# Antibody design against a clostridial DUF2442 protein

An arginine in a loop near the C-terminus marked this site on a DUF2442 domain-containing protein from Clostridia. The starting antibody Fv approached it with both chains. All structures and binding outcomes described here were computed, not measured.

Target sequence: MIHMVPRPKEVKALEDYCLQVFFENGETKIYDMSALLEMPFYSKLKNKSLFNTVKVKDITLEWATGQDICPDELYNNSRSF

Starting Fv: VH: EVQLVESGGGLVQPGGSLRLSCAASGFTSDFSVTHWVRQAPGKGLEWVASILTDVGIISYADSVKGRFTISADTSKNTAYLQMNSLRAEDTAVYYCAREYTVTMAYWGQGTLVTVSS VL: DIQMTQSPSSLSASVGDRVTITCRASQSINNFLAWYQQKPGKAPKLLIYSASRLRSGVPSRFSGSRSGTDFTLTISSLQPEDFATYYCQQSSEVPETFGQGTKVEIK

The predicted pose of the binder on its target:
């Protein structure tokens, strides 16, 4: 049995390095990138111009510089409203 | 410099209404999550309501649902809490707070609401 | 709803003491845990966010840690300005909930 988290449909980059994510199940959640930005893989995204390139790709999000986020991480570690 | 200023508190009889305002200045984003948090005299902090201003998503504590309405006017950088059908247990200092990194990073000074016969 | 159980409710300590305050969440909240300091007549002040990240401008004697659903705020060497009430708060889901508070008093 395969359990899949809802896919993102839309994303908006926020000034505080959070992401507002709209999911296919109708939820809107906030994902905080602050911890990931301290990791070398994500650290160049501290540049706001690069951070703002985030878009939905397939089952997750991707930045123009090639970074993506694990779909489970994105959904399960986002704050609900 | 970032600043939040609450206003609109006062003395009101049970069943009455008050409208609180939270004026924001110094923020670089027109997008925010704004919270109202209250603290009864000598008691702890209680979350009351939140609004995600860009999309208008609103949540309330069960204790205030149907009586309080949170709203925002982004052109004035101001959030509001309309409080109707006030009860003695609503007596508290009401704080507005603005979220940063999914936490209440910025707080106003608070405004006192007293509901008393 | 998520209950935040904070302990102790109060403590007495001397300047220079190491102080620990704990919060337990009734279910997983991941790292959506903040610590606030509040002095009488003042608004709460954010100290720690994301369980362990120190807010800019907060002294390094403050630290936060997580073990599962148990969270700890530590003040490594208590200073006179640290006598206050401390609150934990979860922001994982609404309704957002605070611990009951811990009053730190001078011995």
């Amino acid at each position: 049995m395969i359990h899949m988290v809802p896919r993102p449909k839309e994303v908006k980059a926020l000034e505080d390095y959070c992401l507002q994510v709209f999911f296919e199940n109708g939820e809107t959640k906030i994902y905080d990138m602050s911890a990931l930005l301290e990791m070398p893989f994500y650290s160049k995204l501290k540049n706001k111009s690069l951070f703002n390139t985030v878009k939905v790709k397939d089952i997750t999000l991707e930045w123009a510089t090639g970074q993506d986020i694990c779909p489970d991480e994105l959904y399960n570690n986002s704050r609900s409203f | 410099e970032v600043q939040l200023v609450e206003s609109g508190g006062g003395l009101v009889q049970p069943g009455g209404s008050l409208r609180l305002s939270c004026a924001a200045s110094g923020f670089t984003s027109d997008f925010s999550v704004t919270h109202w948090v209250r603290q009864a005299p000598g008691k702890g902090l209680e979350w009351v309501a939140s609004i995600l201003t860009d999309v208008g998503i609103i949540s309330y504590a069960d204790s205030v649902k149907g009586r309080f309405t949170i709203s925002a006017d982004t052109s004035k950088n101001t959030a509001y809490l309309q409080m109707n059908s006030l009860r003695a247990e609503d007596t508290a200092v009401y704080y507005c707070a603005r979220e940063y990194t999914v936490t209440m990073a910025y707080w106003g000074q608070g405004t006192l609401v007293t509901v008393s016969s | 709803d998520i209950q935040m159980t904070q302990s102790p409710s109060s403590l007495s300590a001397s300047v220079g003491d190491r102080v620990t305050i704990t919060c337990r969440a009734s279910q997983s909240i991941n790292n959506f845990l903040a610590w606030y300091q509040q002095k009488p007549g003042k608004a709460p002040k954010l100290l720690i966010y994301s369980a362990s990240r120190l807010r800019s401008g907060v002294p390094s004697r403050f630290s936060g840690s997580r073990s599962g659903t148990d969270f700890t705020l530590t003040i490594s060497s208590l200073q006179p300005e640290d006598f206050a009430t401390y609150y934990c708060q979860q922001s994982s889901e609404v309704p957002e909930t605070f611990g009951q508070g811990t009053k730190v008093e001078i011995k």

Residues are numbered sequentially along each chain. Antibody residues are marked heavy-chain or light-chain, and all others belong to the target.

At the start, Arg79 formed salt bridges with heavy-chain Glu99 and light-chain Glu96, while nearby Phe81 lay against hydrophobic side chains from both chains. The heavy chain also reached the loop bearing Glu15 and Asp16, and its Asp54 paired with Lys12. Each round modified the best design so far and was compared with it.

## Around Arg79 and Phe81

In round 1, light-chain E96Y, in CDR-L3, was predicted to bind worse. The glutamate had paired with Arg79, and a neutral, bulky tyrosine could not supply that countercharge. The variant had no reliable pose, so its contacts were unknown.

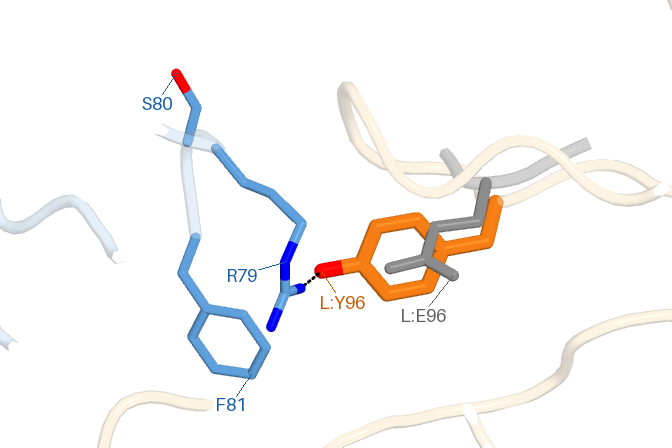
Light-chain E96Y near Arg79, Ser80 and Phe81, with the old side chain gray, the new one orange and target residues blue. In every panel, a dashed line is a polar contact in that particular model; the discussion ignores those that don't recur across predictions.

Round 2's swap, heavy-chain V102W in CDR-H3, underperformed in silico. Valine had rested against Asp32 and Arg79. The tryptophan variant could not be placed with confidence, possibly because the indole needed more room than was available.

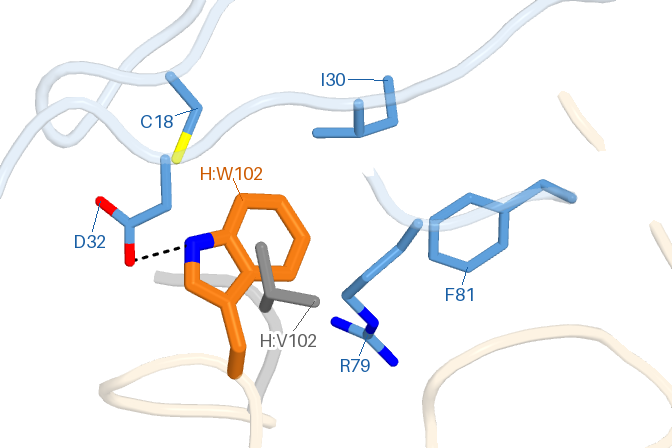
Heavy-chain V102W with Cys18, Ile30, Asp32, Arg79 and Phe81.

Round 3 combined heavy-chain L52Y and Y100L, and the predicted effect was strongly negative. In CDR-H2, the leucine had packed against Phe81, while the CDR-H3 tyrosine had covered Asp16. With no dependable pose and both swaps made together, neither could be singled out.

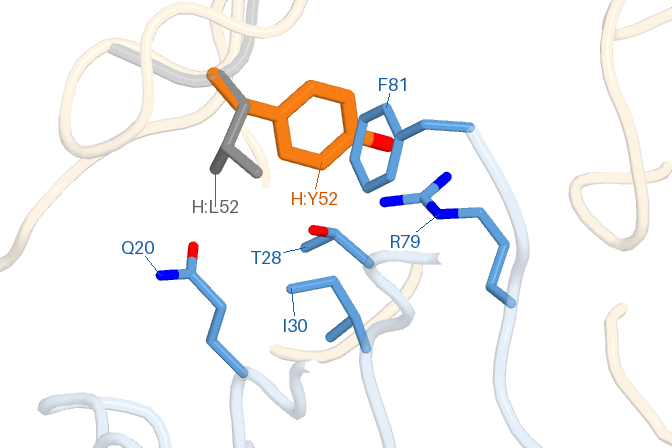
Heavy-chain L52Y laid onto the earlier pose, with Gln20, Thr28, Ile30, Arg79 and Phe81.

Light-chain S91W, in round 4, was predicted to bind far worse. The small CDR-L3 serine had only grazed Arg79. Tryptophan may have crowded the arginine's surroundings, though the modelled complex was too uncertain to show this.

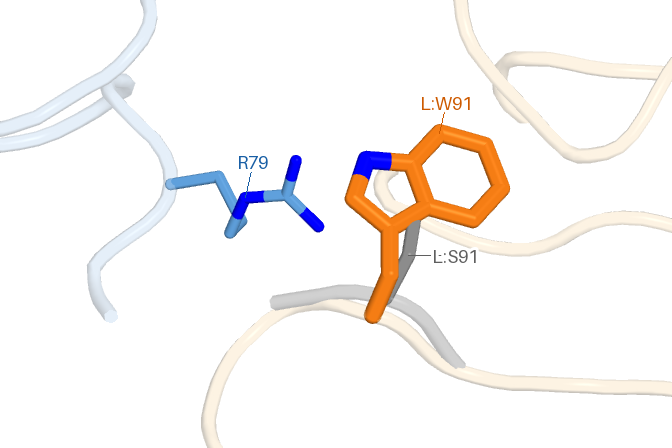
Light-chain S91W laid onto the earlier pose beside Arg79.

## Ser34 and the Asp16 loop

Round 5 tried light-chain R53V in CDR-L2, which was predicted to be deleterious. Arginine had lain against Ser34, in a target helix. A short, nonpolar valine plausibly lacked the reach or polarity for this spot, but no trustworthy pose emerged. The starting Fv remained the best design so far.

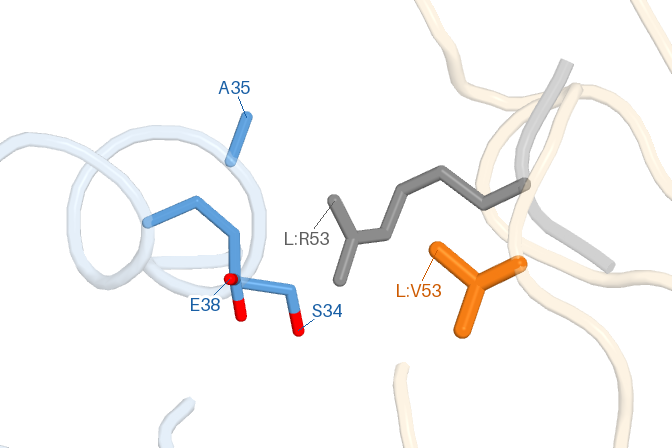
Light-chain R53V near Ser34, Ala35 and Glu38.

In round 6, heavy-chain T101K in CDR-H3 outperformed the starting Fv in silico by a wide margin. Threonine had hydrogen-bonded to Asp16 through its own backbone. Lysine kept that bond, packed against Asp16, and added hydrogen bonds to the Asp16 backbone and to Ser34. Its length and terminal amine probably let it reach acceptors that threonine could not. Elsewhere, heavy-chain Asp30 gained a salt bridge with Lys12, and heavy-chain Val55 left Phe22. The swap was carried forward.

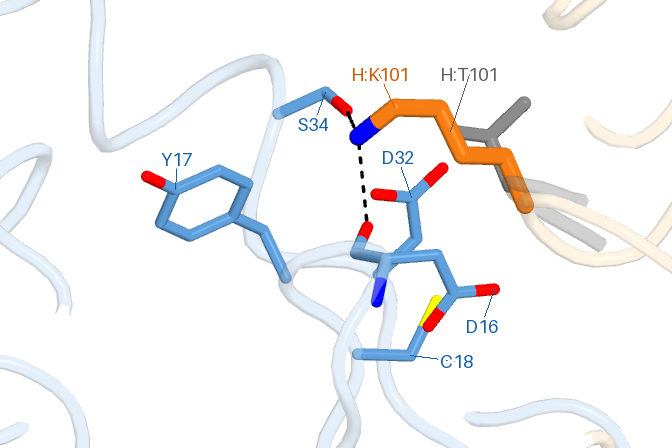
Heavy-chain T101K with Asp16, Tyr17, Cys18, Asp32 and Ser34.

## The strands and the C-terminal loop

Round 7 paired heavy-chain S32I with light-chain S92K and was predicted to bind better. The CDR-H1 serine had brushed Leu14, Gln20 and Ile30, while isoleucine made no consistent target contact in this model. In CDR-L3, lysine kept the serine's backbone-to-backbone hydrogen bond with Ser80. The salt bridge from heavy-chain Asp30 to Lys12 disappeared. These contacts did not explain the gain, and both swaps were kept without either being tested alone.

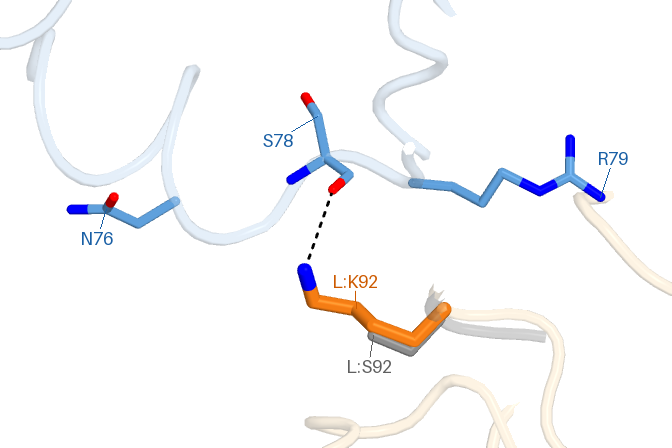
Light-chain S92K near Asn76, Ser78 and Arg79.

Heavy-chain I57V, round 8's swap in CDR-H2, was predicted to be neutral. Isoleucine had touched Thr28 and Phe81, and the shorter valine touched only Phe81. The Thr28 contact therefore seemed to contribute little. Isoleucine stayed.

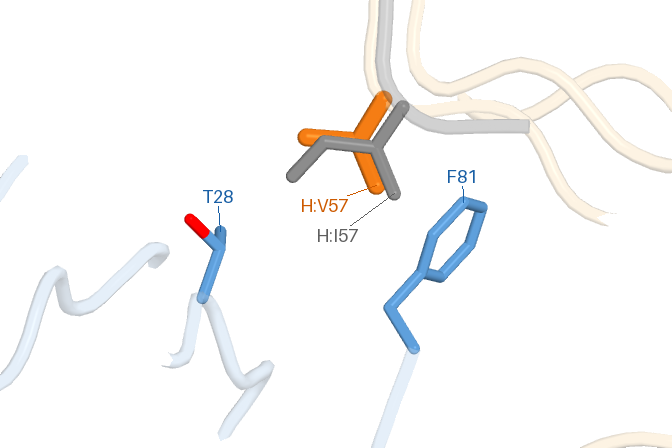
Heavy-chain I57V with Thr28 and Phe81.

## The charges beside Arg79

In round 9, the predicted effect of heavy-chain V102E was negative. Like valine, glutamate packed against Arg79, but it formed no salt bridge and brought its charge close to Asp32. The pose shifted, and heavy-chain Val33, Ile57 and Tyr100 lost their contacts with Phe81, Thr28 and Asp16, respectively. Heavy-chain Ser29 gained a hydrogen bond to Asp16, but heavy-chain Asp30 came near the like-charged Glu15. Repulsion was a likely cause, and together with round 2 this suggested a position suited to a small, uncharged residue.

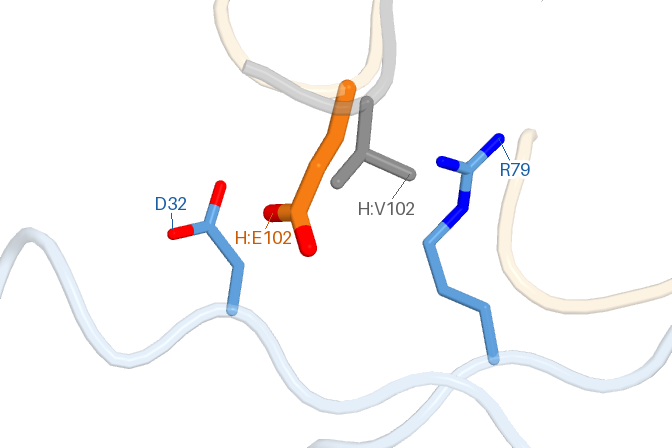
Heavy-chain V102E beside Asp32 and Arg79, with the old binder laid onto the new pose.

Round 10 shortened an acid with light-chain E96D, which was predicted to be beneficial. Aspartate preserved the salt bridge with Arg79. Heavy-chain Glu99 now also packed against that arginine, although heavy-chain Ile57 lost touch with Phe81. The shorter side chain may have seated Arg79 more snugly between the chains while retaining the charge that tyrosine had lacked. This became the best design so far.

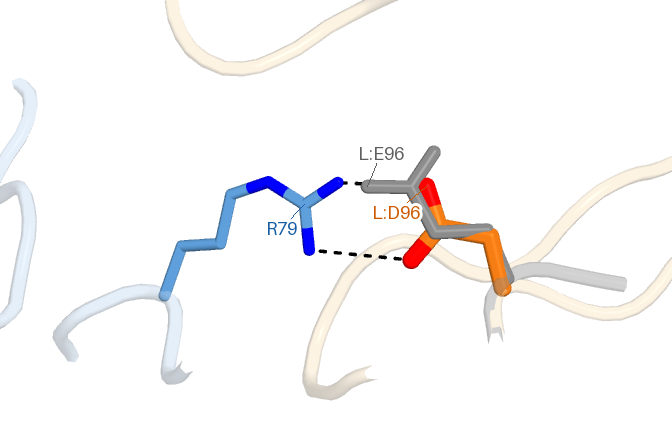
Light-chain E96D with Arg79.

## Across the heavy-chain and light-chain loops

Round 11, heavy-chain K101T with light-chain N30I, badly underperformed in silico. Threonine packed against Glu15, Asp16 and Cys18 and made a backbone hydrogen bond to Arg79, but lysine's bonds to Asp16 and Ser34 were gone. In CDR-L1, asparagine had hydrogen-bonded to Asn77 and the Asn76 backbone, whereas isoleucine merely rested on Asn77. Heavy-chain Glu99 and Val102 also stopped packing against Arg79. Round 6 implicated the loss of lysine, but the asparagine's share remained unknown.

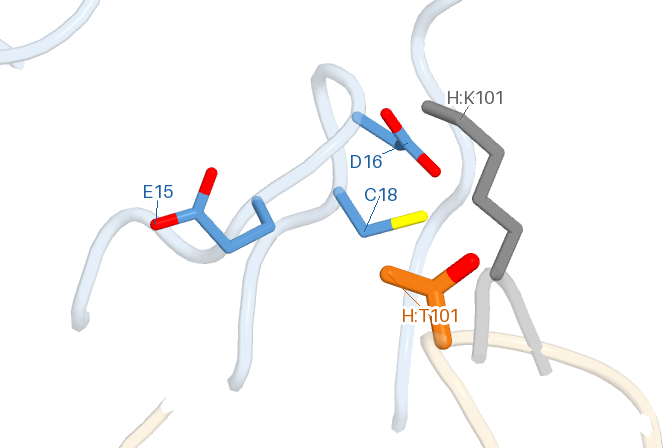
Heavy-chain K101T near Glu15, Asp16 and Cys18, with the old binder laid onto the new pose.

Heavy-chain L52M and Y100F, in round 12, left predicted binding about the same. Methionine kept leucine's contact with Phe81 and extended to Thr28 and Ile30, while phenylalanine covered Asp16 as tyrosine had. Unless the swaps offset each other, the tyrosine hydroxyl was dispensable and the extra packing added little. Neither was kept.

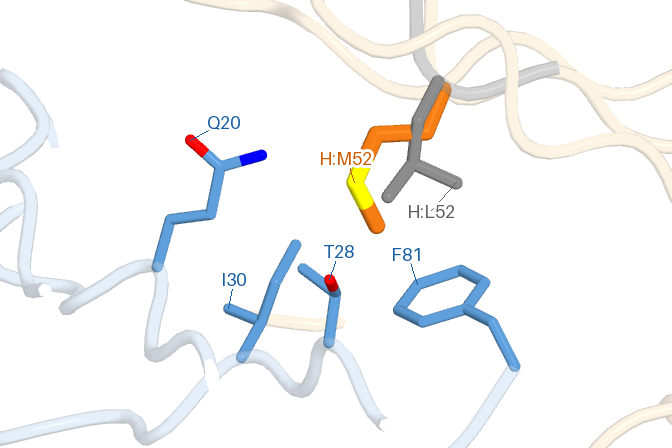
Heavy-chain L52M with Gln20, Thr28, Ile30 and Phe81.

In round 13, heavy-chain I32Q with light-chain D96E was predicted to bind worse. Isoleucine had by then settled against Gln20, and glutamine touched Leu14 instead. The restored glutamate still paired with Arg79, but heavy-chain Glu99 lost its packing there, mirroring round 10. That reversal might have been enough to explain the result, leaving glutamine's effect unresolved.

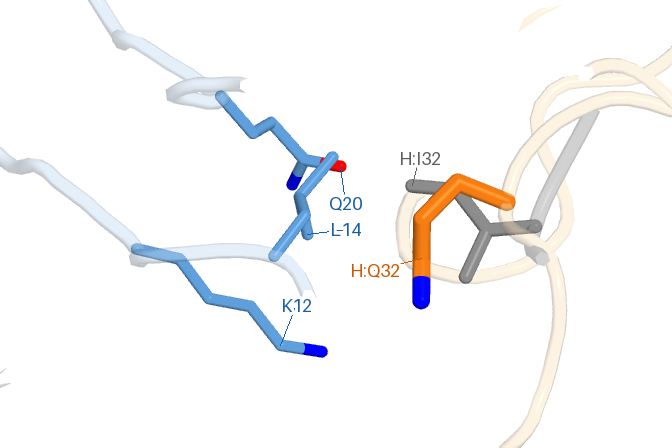
Heavy-chain I32Q near Lys12, Leu14 and Gln20.

The predicted effect of round 14, heavy-chain L52N with K101T, was strongly negative. The polar asparagine scarcely reached Phe81, where leucine had packed. Threonine lay against Glu15 and Cys18 without lysine's hydrogen bonds. The pose moved, and heavy-chain Asp54 lost its salt bridge with Lys12. Both swaps removed contacts, so their costs could not be separated.

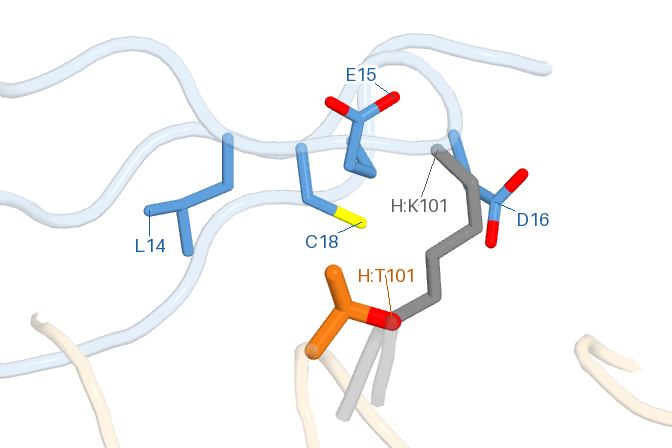
Heavy-chain K101T with Leu14, Glu15, Asp16 and Cys18, the old binder laid onto the new pose.

Round 15's heavy-chain T28N, in CDR-H1, performed about as well in silico as the best design so far. Threonine had only skimmed Glu15, and asparagine made no lasting contact, as might be expected at the rim of an interface. Threonine stayed.

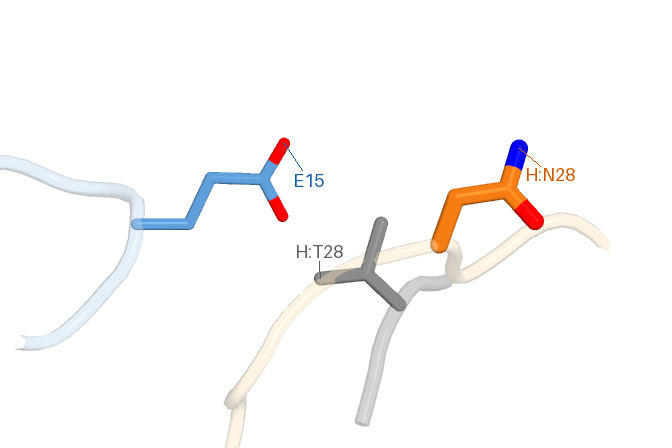
Heavy-chain T28N near Glu15.

In round 16, heavy-chain K101T with light-chain F32D was predicted to be highly deleterious. The pair removed the lysine that bridged Asp16 and Ser34, along with a CDR-L1 ring that had covered Asn77, Ser78 and Arg79. Aspartate offers little comparable packing surface, but its own effect was not isolated, and the variant's pose was unreliable.

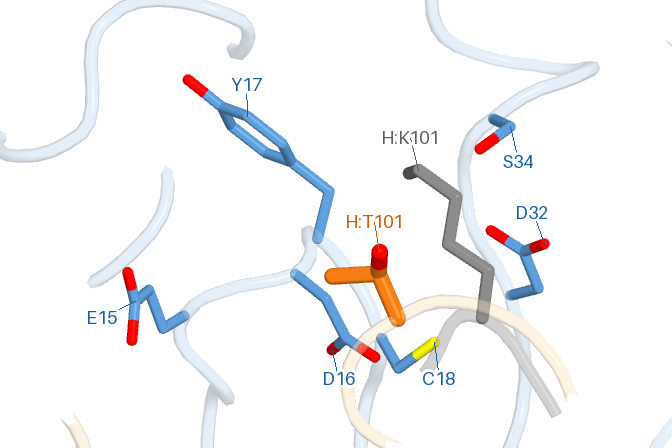
Heavy-chain K101T laid onto the earlier pose, with Glu15, Asp16, Tyr17, Cys18, Asp32 and Ser34.

## What the target wants

The best design overall came from round 10 and carried heavy-chain S32I and T101K with light-chain S92K and E96D. It had a confidently modelled interface and was predicted to bind far better than the starting Fv.

Final Fv: VH: EVQLVESGGGLVQPGGSLRLSCAASGFTSDFIVTHWVRQAPGKGLEWVASILTDVGIISYADSVKGRFTISADTSKNTAYLQMNSLRAEDTAVYYCAREYKVTMAYWGQGTLVTVSS VL: DIQMTQSPSSLSASVGDRVTITCRASQSINNFLAWYQQKPGKAPKLLIYSASRLRSGVPSRFSGSRSGTDFTLTISSLQPEDFATYYCQQSKEVPDTFGQGTKVEIK

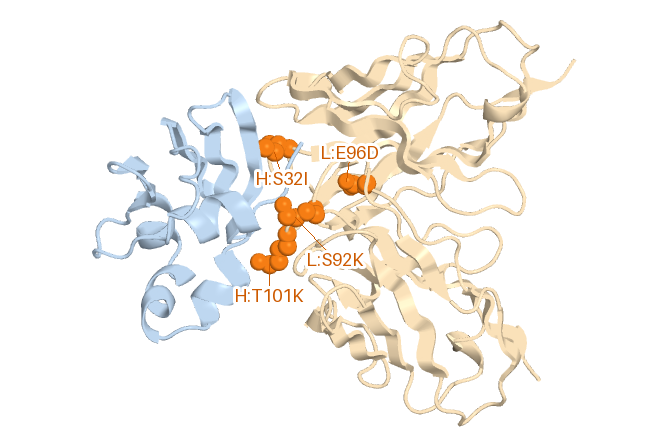
The final complex, with the target pale blue, the antibody pale orange and side chains that differ from the start as orange spheres.

The predictions favored lysine at heavy-chain 101, reaching Asp16 and Ser34. It gave the largest gain, and every variant that returned it to threonine fared far worse, though always alongside another swap. At Arg79 they favored an acid at light-chain 96, preferably aspartate, working with heavy-chain Glu99. Small, uncharged residues suited neighboring heavy-chain 102 and light-chain 91. Bulky aromatics at light-chain 91 or 96 or heavy-chain 102 were disfavored, as were an acid facing Asp32 and valine in place of light-chain Arg53.

Less certain preferences, drawn from combined swaps, were leucine or methionine at heavy-chain 52 against Phe81, an aromatic ring at heavy-chain 100 over Asp16, and light-chain Asn30 and Phe32 along the stretch from Asn76 to Arg79. Heavy-chain Ile32 and light-chain Lys92 were supported as a pair, while heavy-chain 28 and 57 tolerated conservative changes without predicted gain.